Our target is tryptophan synthase subunit alpha from Morganellaceae, possibly just one domain of it.

Target sequence: MKIVYRSEGDLDVIELTYSIFELDKIKFAMQAVRRVADIKIETYGFIFKRMVITGTPEQIKIAGKALARRYTH

We start from this 90-residue minibinder: NEEKYKGYSYSEIIIEKDGNTYEFRIFFDEKKGKFYPGRVRTTASKKALRRARRAQRKAVKAANKVVKKTGNEIVALLVILFILIKALNN

Backbone model:
């Protein structure tokens, strides 16, 4: 799995590259993030999938804090 | 160093910040359900490299707790990403 984080103007962009065998675990992870942050999620491809997550730096920070707080107790 | 992780799966996390690139390799032992820190590369300074390696070790430690709690290594990889983003943004 490959993850790329970059800034594009006023937005942060996270790009995930994965296979269809990781699909269920990624869907679960994305439901957890979407619940707490105002982010855009776009998915491309069939067997080799690419997910592009876009949000403000503040929203990406909120997503990260929520995941860390929920699962690193 | 990384030779002892031969046969493990690995993931790459690439963070672009301030015209620099930080590349992190993260190994996962599917039998034990544990992450191990791999190679770190950066276009920035040697001081930045040492900071990135330290942040990676901290992130992997947190990720191993997440895998133990959730059974989901993808959630754990996202936790690694966000810890690294925070550490590099300071």

The site on the target comprises a strand, from Lys2 to Arg6, and two helices, one bearing Lys25 and Ala29, the other Leu67 and Tyr71. The binder pairs its first strand with that strand, lays its second helix against the helices, and reaches Tyr71 with its first helix. Every structure and outcome here is computed, and none has been tested experimentally.

Each variant makes changes to the binder, beginning from the running best. Owing to our first pair, p.Ile14Leu and p.Leu78Arg, the predicted complex weakens greatly. Binder Ile14 pairs with target Ile3 and Tyr5, and Leu78 rests against target Leu67. The variant has no reliable pose to inspect. A charge in that greasy spot is a plausible cause, though this pair cannot establish it.

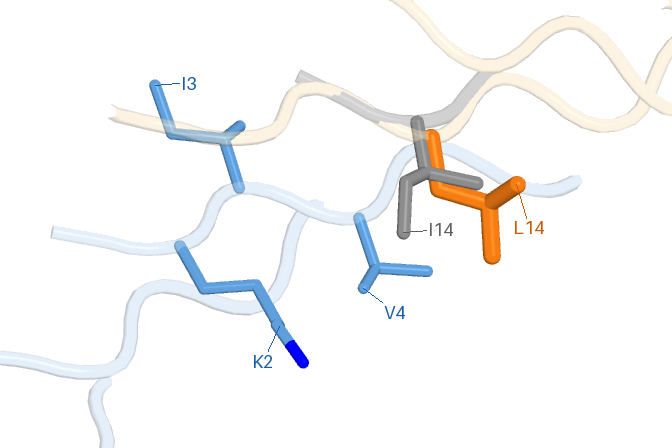
The p.Ile14Leu change beside target Lys2, Ile3 and Val4, with the old side chain gray, the new one orange and the target's residues blue. Only one of the repeated predictions is pictured each time, with dashes for its possible hydrogen bonds; the text follows the consensus of the predictions, so the two can differ.

With p.Glu16Ile, predicted affinity stays about where it was. Both residues hydrogen-bond to target Tyr5 through the backbone and lean on Arg6, so the negative charge on this strand position seems dispensable.

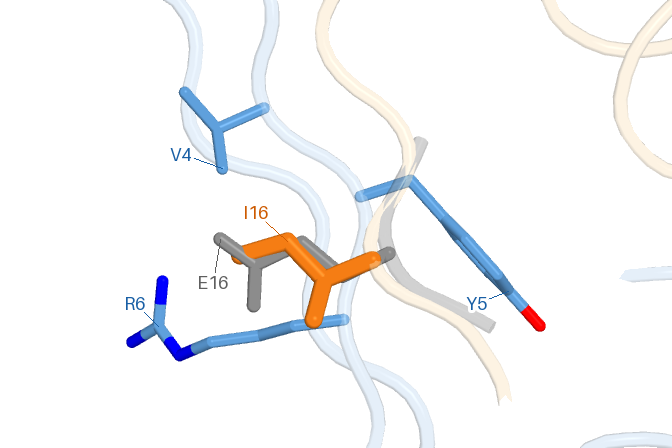
The p.Glu16Ile change with target Val4, Tyr5 and Arg6.

The effect of p.Glu73Ile and p.Ile74Phe on modelled binding is a large reduction. At the start of the second helix, position 73 gives up its salt bridge to target Lys25, and neighbouring Asn72 lets go of that lysine too. Phe74 keeps the old contacts and adds target Glu22. Lost polar anchoring or added bulk could be responsible.

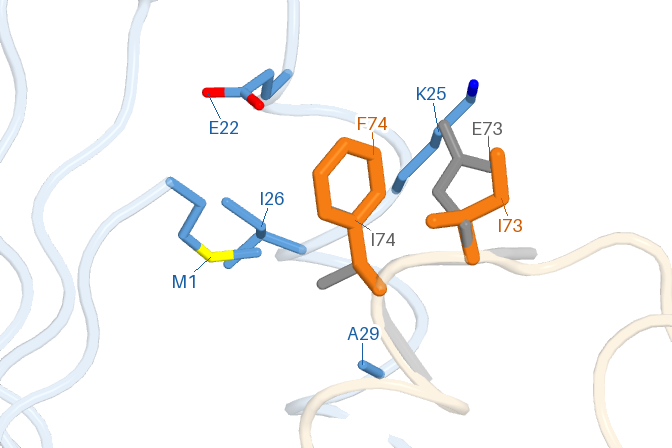
The p.Ile74Phe and p.Glu73Ile changes near target Met1, Glu22, Lys25 and Ile26.

After p.Ile15Leu, the predicted complex holds much as before. Either side chain reaches from the strand to target Tyr5, suggesting that the exact branching matters little here.

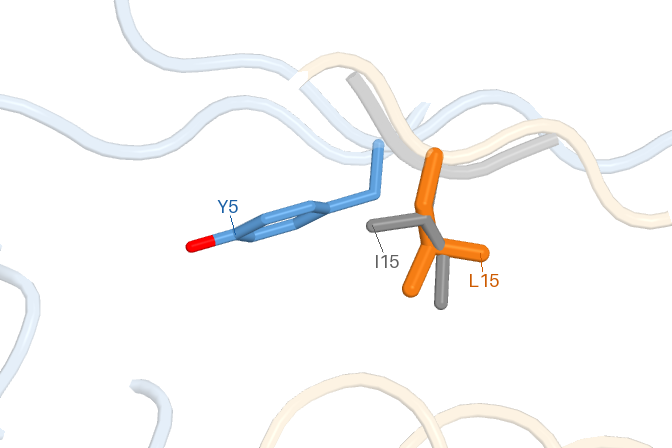
The p.Ile15Leu change against target Tyr5.

With p.Leu81Tyr, predicted affinity falls steeply. Leu81, in the second helix, nestles against target Ile3 and Ile14. Tyrosine yields no trustworthy pose, perhaps because its ring and hydroxyl do not fit this nonpolar space.

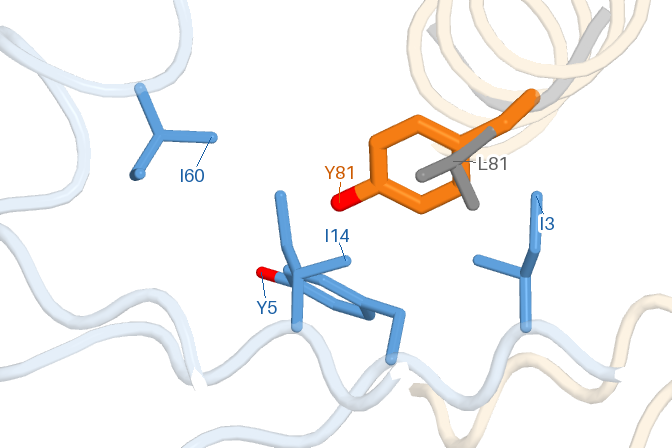
The p.Leu81Tyr change among target Ile3, Tyr5, Ile14 and Ile60.

The effect of p.Ile14Val, p.Ala44Lys and p.Lys86Ala on computed binding is essentially neutral. Valine, a good strand former, preserves the backbone pairing and the contact with target Val4. Positions 44 and 86 make no lasting contact with the target, before or after.

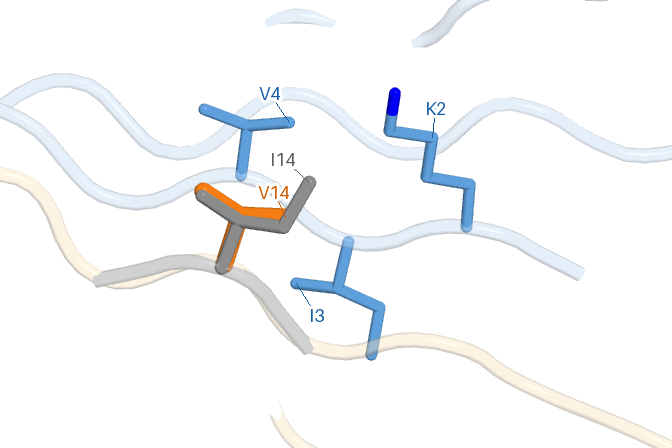
The p.Ile14Val change beside target Lys2, Ile3 and Val4.

Owing to p.Glu12Ala and p.Leu81Lys, the predicted complex weakens sharply. The pose shifts, and binder residue 12 now pairs with target Tyr5 instead of Met1 and Ile3. Lys81 trades leucine's hydrophobic contacts for a salt bridge to target Asp12. Taken with the tyrosine variant, this suggests that position 81 prefers an aliphatic side chain, though Ala12 may contribute.

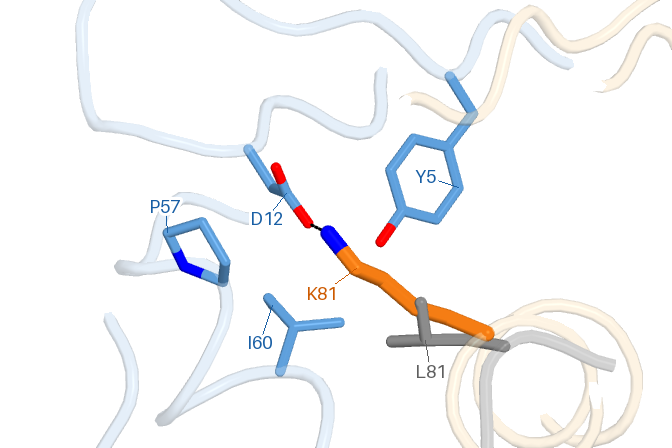
The p.Leu81Lys change near target Tyr5, Asp12 and Ile60, with the old binder overlaid on the new pose.

With p.Val79Leu, predicted affinity rises. Valine, in the second helix, only grazes target Leu67, whereas leucine reaches Ala68 and Thr72, although binder Leu78 loses its contact with Leu67. The longer side chain probably closes a gap between the helices, and leucine also suits a helix better. This becomes the running best.

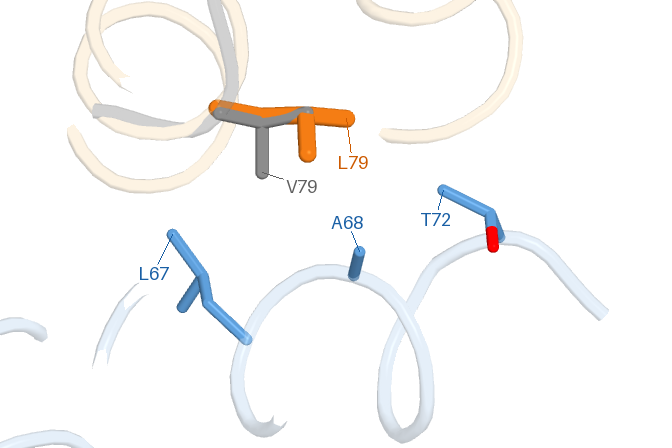
The p.Val79Leu change facing target Leu67, Ala68 and Thr72.

The effect of p.Lys69Val and p.Asn72Val on predicted binding is a large reduction. Lys69, in the first helix, hydrogen-bonds to the backbone of target His73, and Asn72, in the following loop, touches target Lys25. Neither valine keeps a steady contact, presumably being too short and unable to offer a side-chain hydrogen bond.

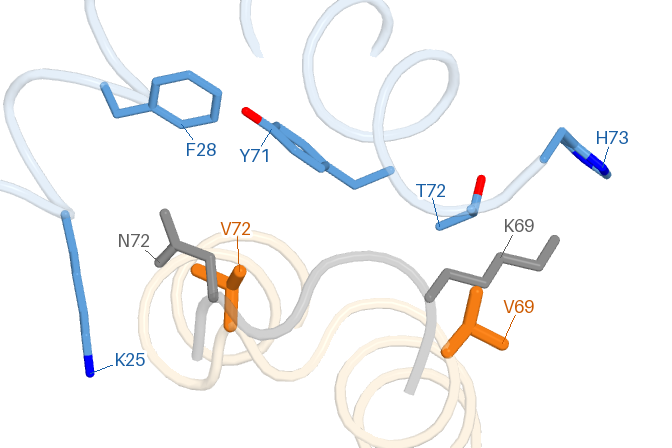
The p.Lys69Val and p.Asn72Val changes near target Lys25, Tyr71 and His73.

Owing to p.Ser11Asp and p.Ile74Leu, the modelled complex weakens. On the strand, Asp11 hydrogen-bonds to target Met1 where serine packed against it. Leu74 keeps isoleucine's partners and adds target Glu22, while binder Glu73 and Leu79 each lose some packing. We cannot separate the two changes.

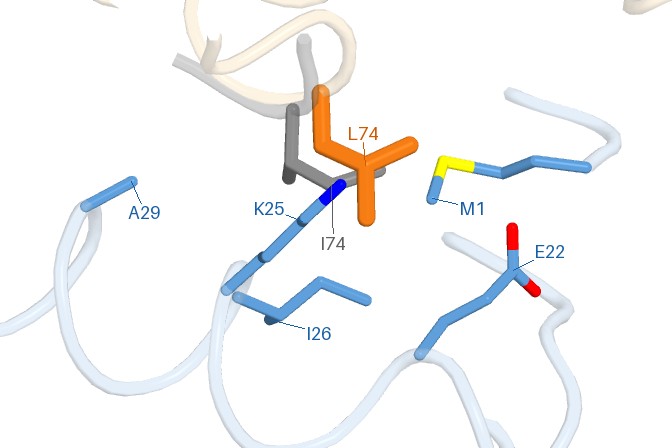
The p.Ile74Leu change among target Met1, Glu22, Lys25 and Ile26.

With p.Ile14Leu, p.Lys69Arg and p.Phe82Tyr, predicted affinity is about unchanged. Leu14 maintains the strand pairing, which points to Arg78 as the trouble in our first variant. Arg69 retains the bond to target His73. In the second helix, Tyr82 leaves target Ile14 and Leu67 but keeps Gly64 and gains Lys65, perhaps turning its hydroxyl toward solvent.

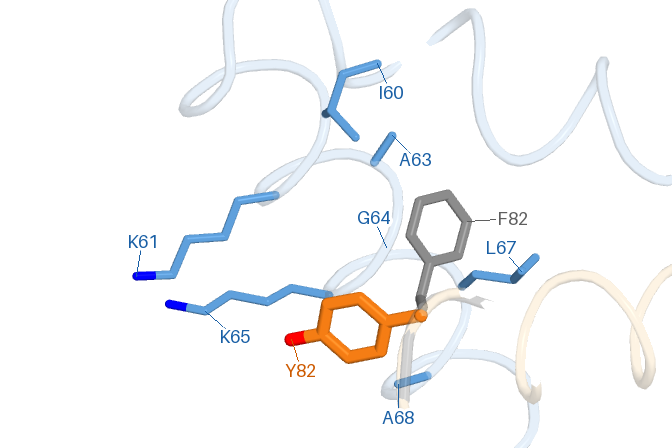
The p.Phe82Tyr change near target Gly64, Lys65 and Leu67.

The effect of p.Glu12Lys and p.Glu16Ser on computed binding is roughly neutral. One charge is reversed and another removed, yet the backbone bonds to target Met1, Ile3 and Tyr5 persist. That makes sense, since strand pairing uses main-chain atoms.

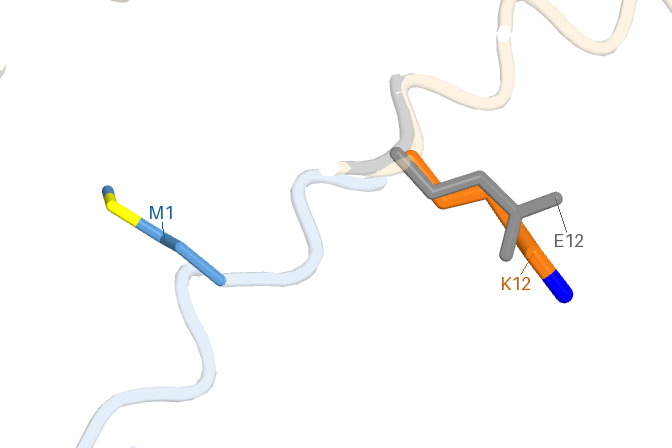
The p.Glu12Lys change beside target Met1.

Owing to p.Glu16Ile and p.Val75Leu, the predicted complex strengthens. Ile16 keeps glutamate's contacts and was neutral alone earlier, so Leu75 is the likelier cause. In the second helix, it exchanges target Phe28 for Leu67 while holding Ala29 and Tyr71, thus bridging both target helices. Binder Leu78 also gains target Met30. Both changes join the running best.

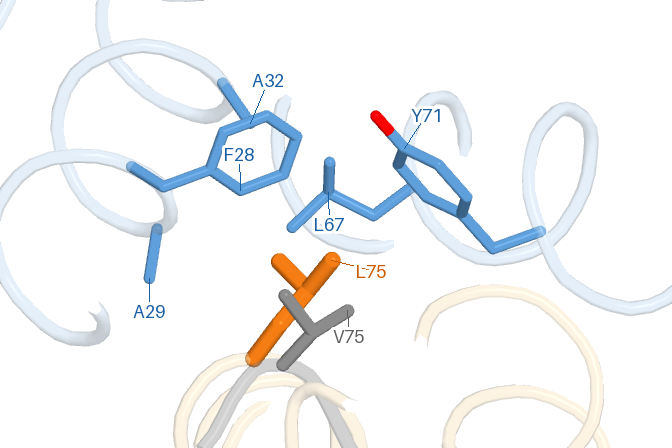
The p.Val75Leu change among target Phe28, Ala29, Leu67 and Tyr71.

With p.Asn72Tyr and p.Leu79Trp, predicted affinity drops a long way. Tyr72 abandons the hydrogen bond to target Lys25 and settles on Phe28. Trp79 keeps target Ala68 but loses Leu67. Either ring may be too large for its place.

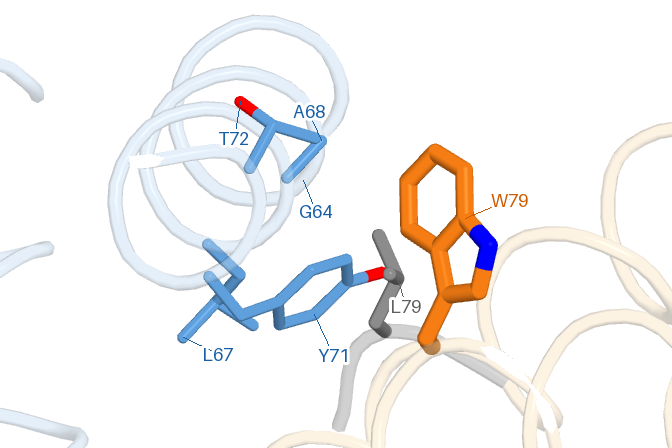
The p.Leu79Trp change facing target Leu67, Ala68 and Tyr71.

The effect of p.Ala62Ile and p.Ile74Leu on modelled binding is a large reduction. Ile62, in the first helix, presses on target Thr72, which alanine only brushed. Leu74 keeps the same partners, while binder Leu75 loses target Leu67. The contacts explain little, but Leu74 has now appeared in two poorer variants, hinting that isoleucine's shape matters.

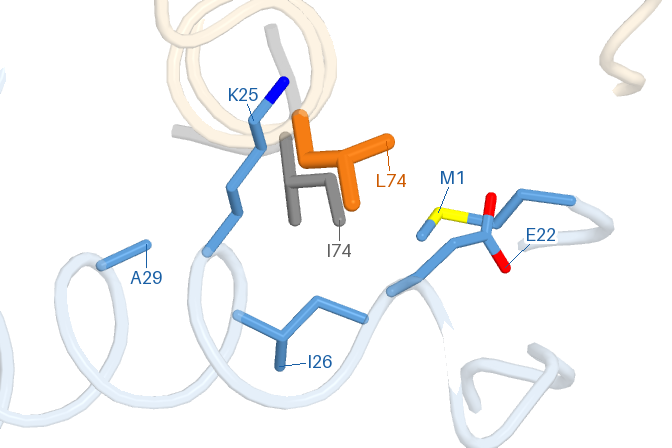
The p.Ile74Leu change with target Met1, Glu22, Lys25 and Ile26.

Owing to p.Ser11Gln, p.Ile74Lys and p.Ile85Ala, the predicted complex weakens greatly. Gln11 still hydrogen-bonds to target Met1 but no longer packs against it. Lys74 adds a salt bridge to target Glu22, and Ala85, late in the second helix, meets Tyr5 with just a methyl group. The new bridge may not repay the lost hydrophobic surface and a charge beside target Ile26.

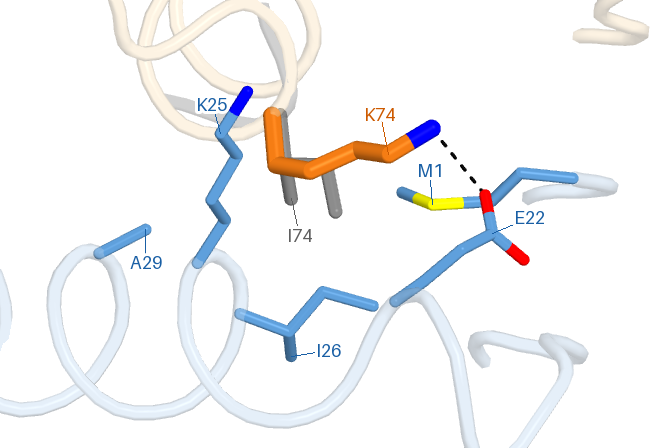
The p.Ile74Lys change near target Glu22, Lys25 and Ile26.

With p.Leu75Phe, predicted affinity falls steeply. The ring touches the same target residues, Ala29, Leu67 and Tyr71, but binder Asn72 loses its hydrogen bond to Lys25, and Lys69 and Glu73 lose packing. Phenylalanine probably overfills a space that leucine fits, displacing its neighbours.

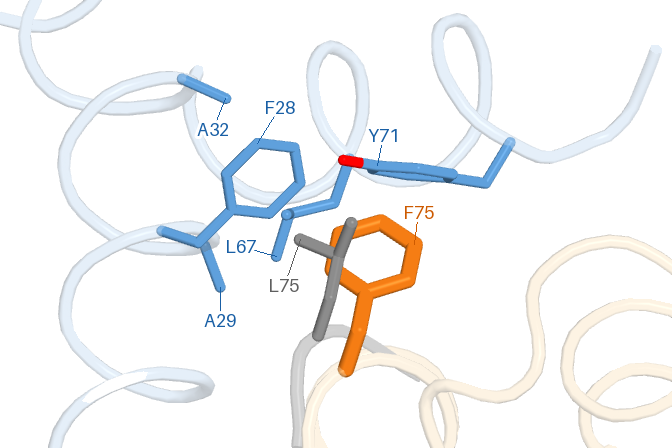
The p.Leu75Phe change among target Ala29, Leu67 and Tyr71.

The effect of p.Asn72Phe, p.Leu77His and p.Phe82Pro on computed binding is a large reduction. Phe72 touches target Lys25 and Tyr71 but forfeits the hydrogen bond. In the second helix, His77 lies more firmly on target Met1 and Ile3, while Pro82 loses the entire patch of Ile60, Ala63, Gly64 and Leu67. Proline may also distort the helix, though no change is isolated here.

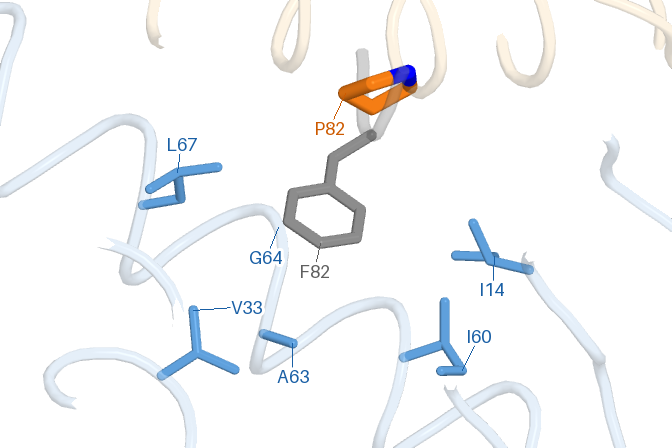
The p.Phe82Pro change opposite target Ile60, Ala63, Gly64 and Leu67.

Owing to p.Ile16Phe, p.Phe35Leu and p.Lys65Gln, the predicted complex strengthens. Phe16 keeps the strand pairing and spreads over target Val4 as well as Arg6. Gln65, in the first helix, retains target Thr72 and adds packing and a hydrogen bond with the backbone at His73. Position 35, in the third strand, stays out of steady contact. Both new interactions could help, and all three changes are kept.

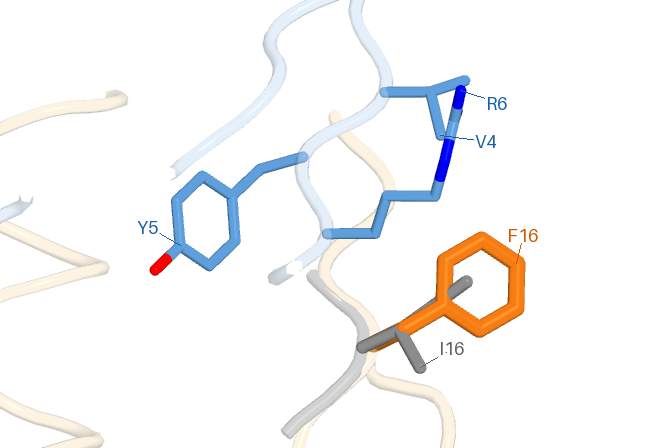
The p.Ile16Phe change over target Val4, Tyr5 and Arg6.

That variant is the best overall, with a confidently modelled interface and far better predicted binding than the start. It carries p.Glu16Phe, p.Phe35Leu, p.Lys65Gln, p.Val75Leu and p.Val79Leu.

Final sequence: NEEKYKGYSYSEIIIFKDGNTYEFRIFFDEKKGKLYPGRVRTTASKKALRRARRAQRKAVKAANQVVKKTGNEILALLLILFILIKALNN

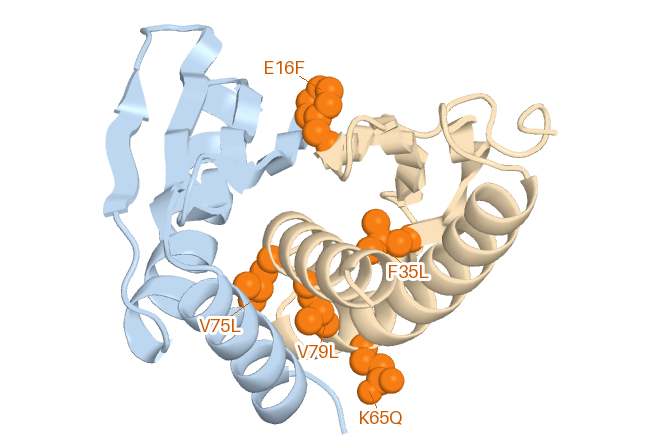
The final complex, with the target pale blue, the binder pale orange and side chains that differ from the start as orange spheres.

So what does this target want? The predictions favor a binder strand that pairs through positions 12, 14 and 16 with target Met1, Ile3 and Tyr5. Side chains there can vary, and an aromatic at 16 may add useful packing. They favor a hydrophobic second helix of carefully matched size: isoleucine at 74 against target Ile26, leucine at 75 and 79 around Leu67, leucine at 78 on Met30, leucine at 81 on Ile3 and Ile14, phenylalanine or tyrosine at 82 over Gly64, and isoleucine at 85 on Tyr5. At the rim, they favor polar partners, with Asn72 and Glu73 holding target Lys25, Gln65 reaching His73, and a long side chain at 69.

The predictions disfavor large rings at 75 and 81. Less certainly, because those changes came in combination, they also argue against tryptophan at 79, charges at 74, 78 or 81, proline at 82, and hydrophobic replacements for the polar rim.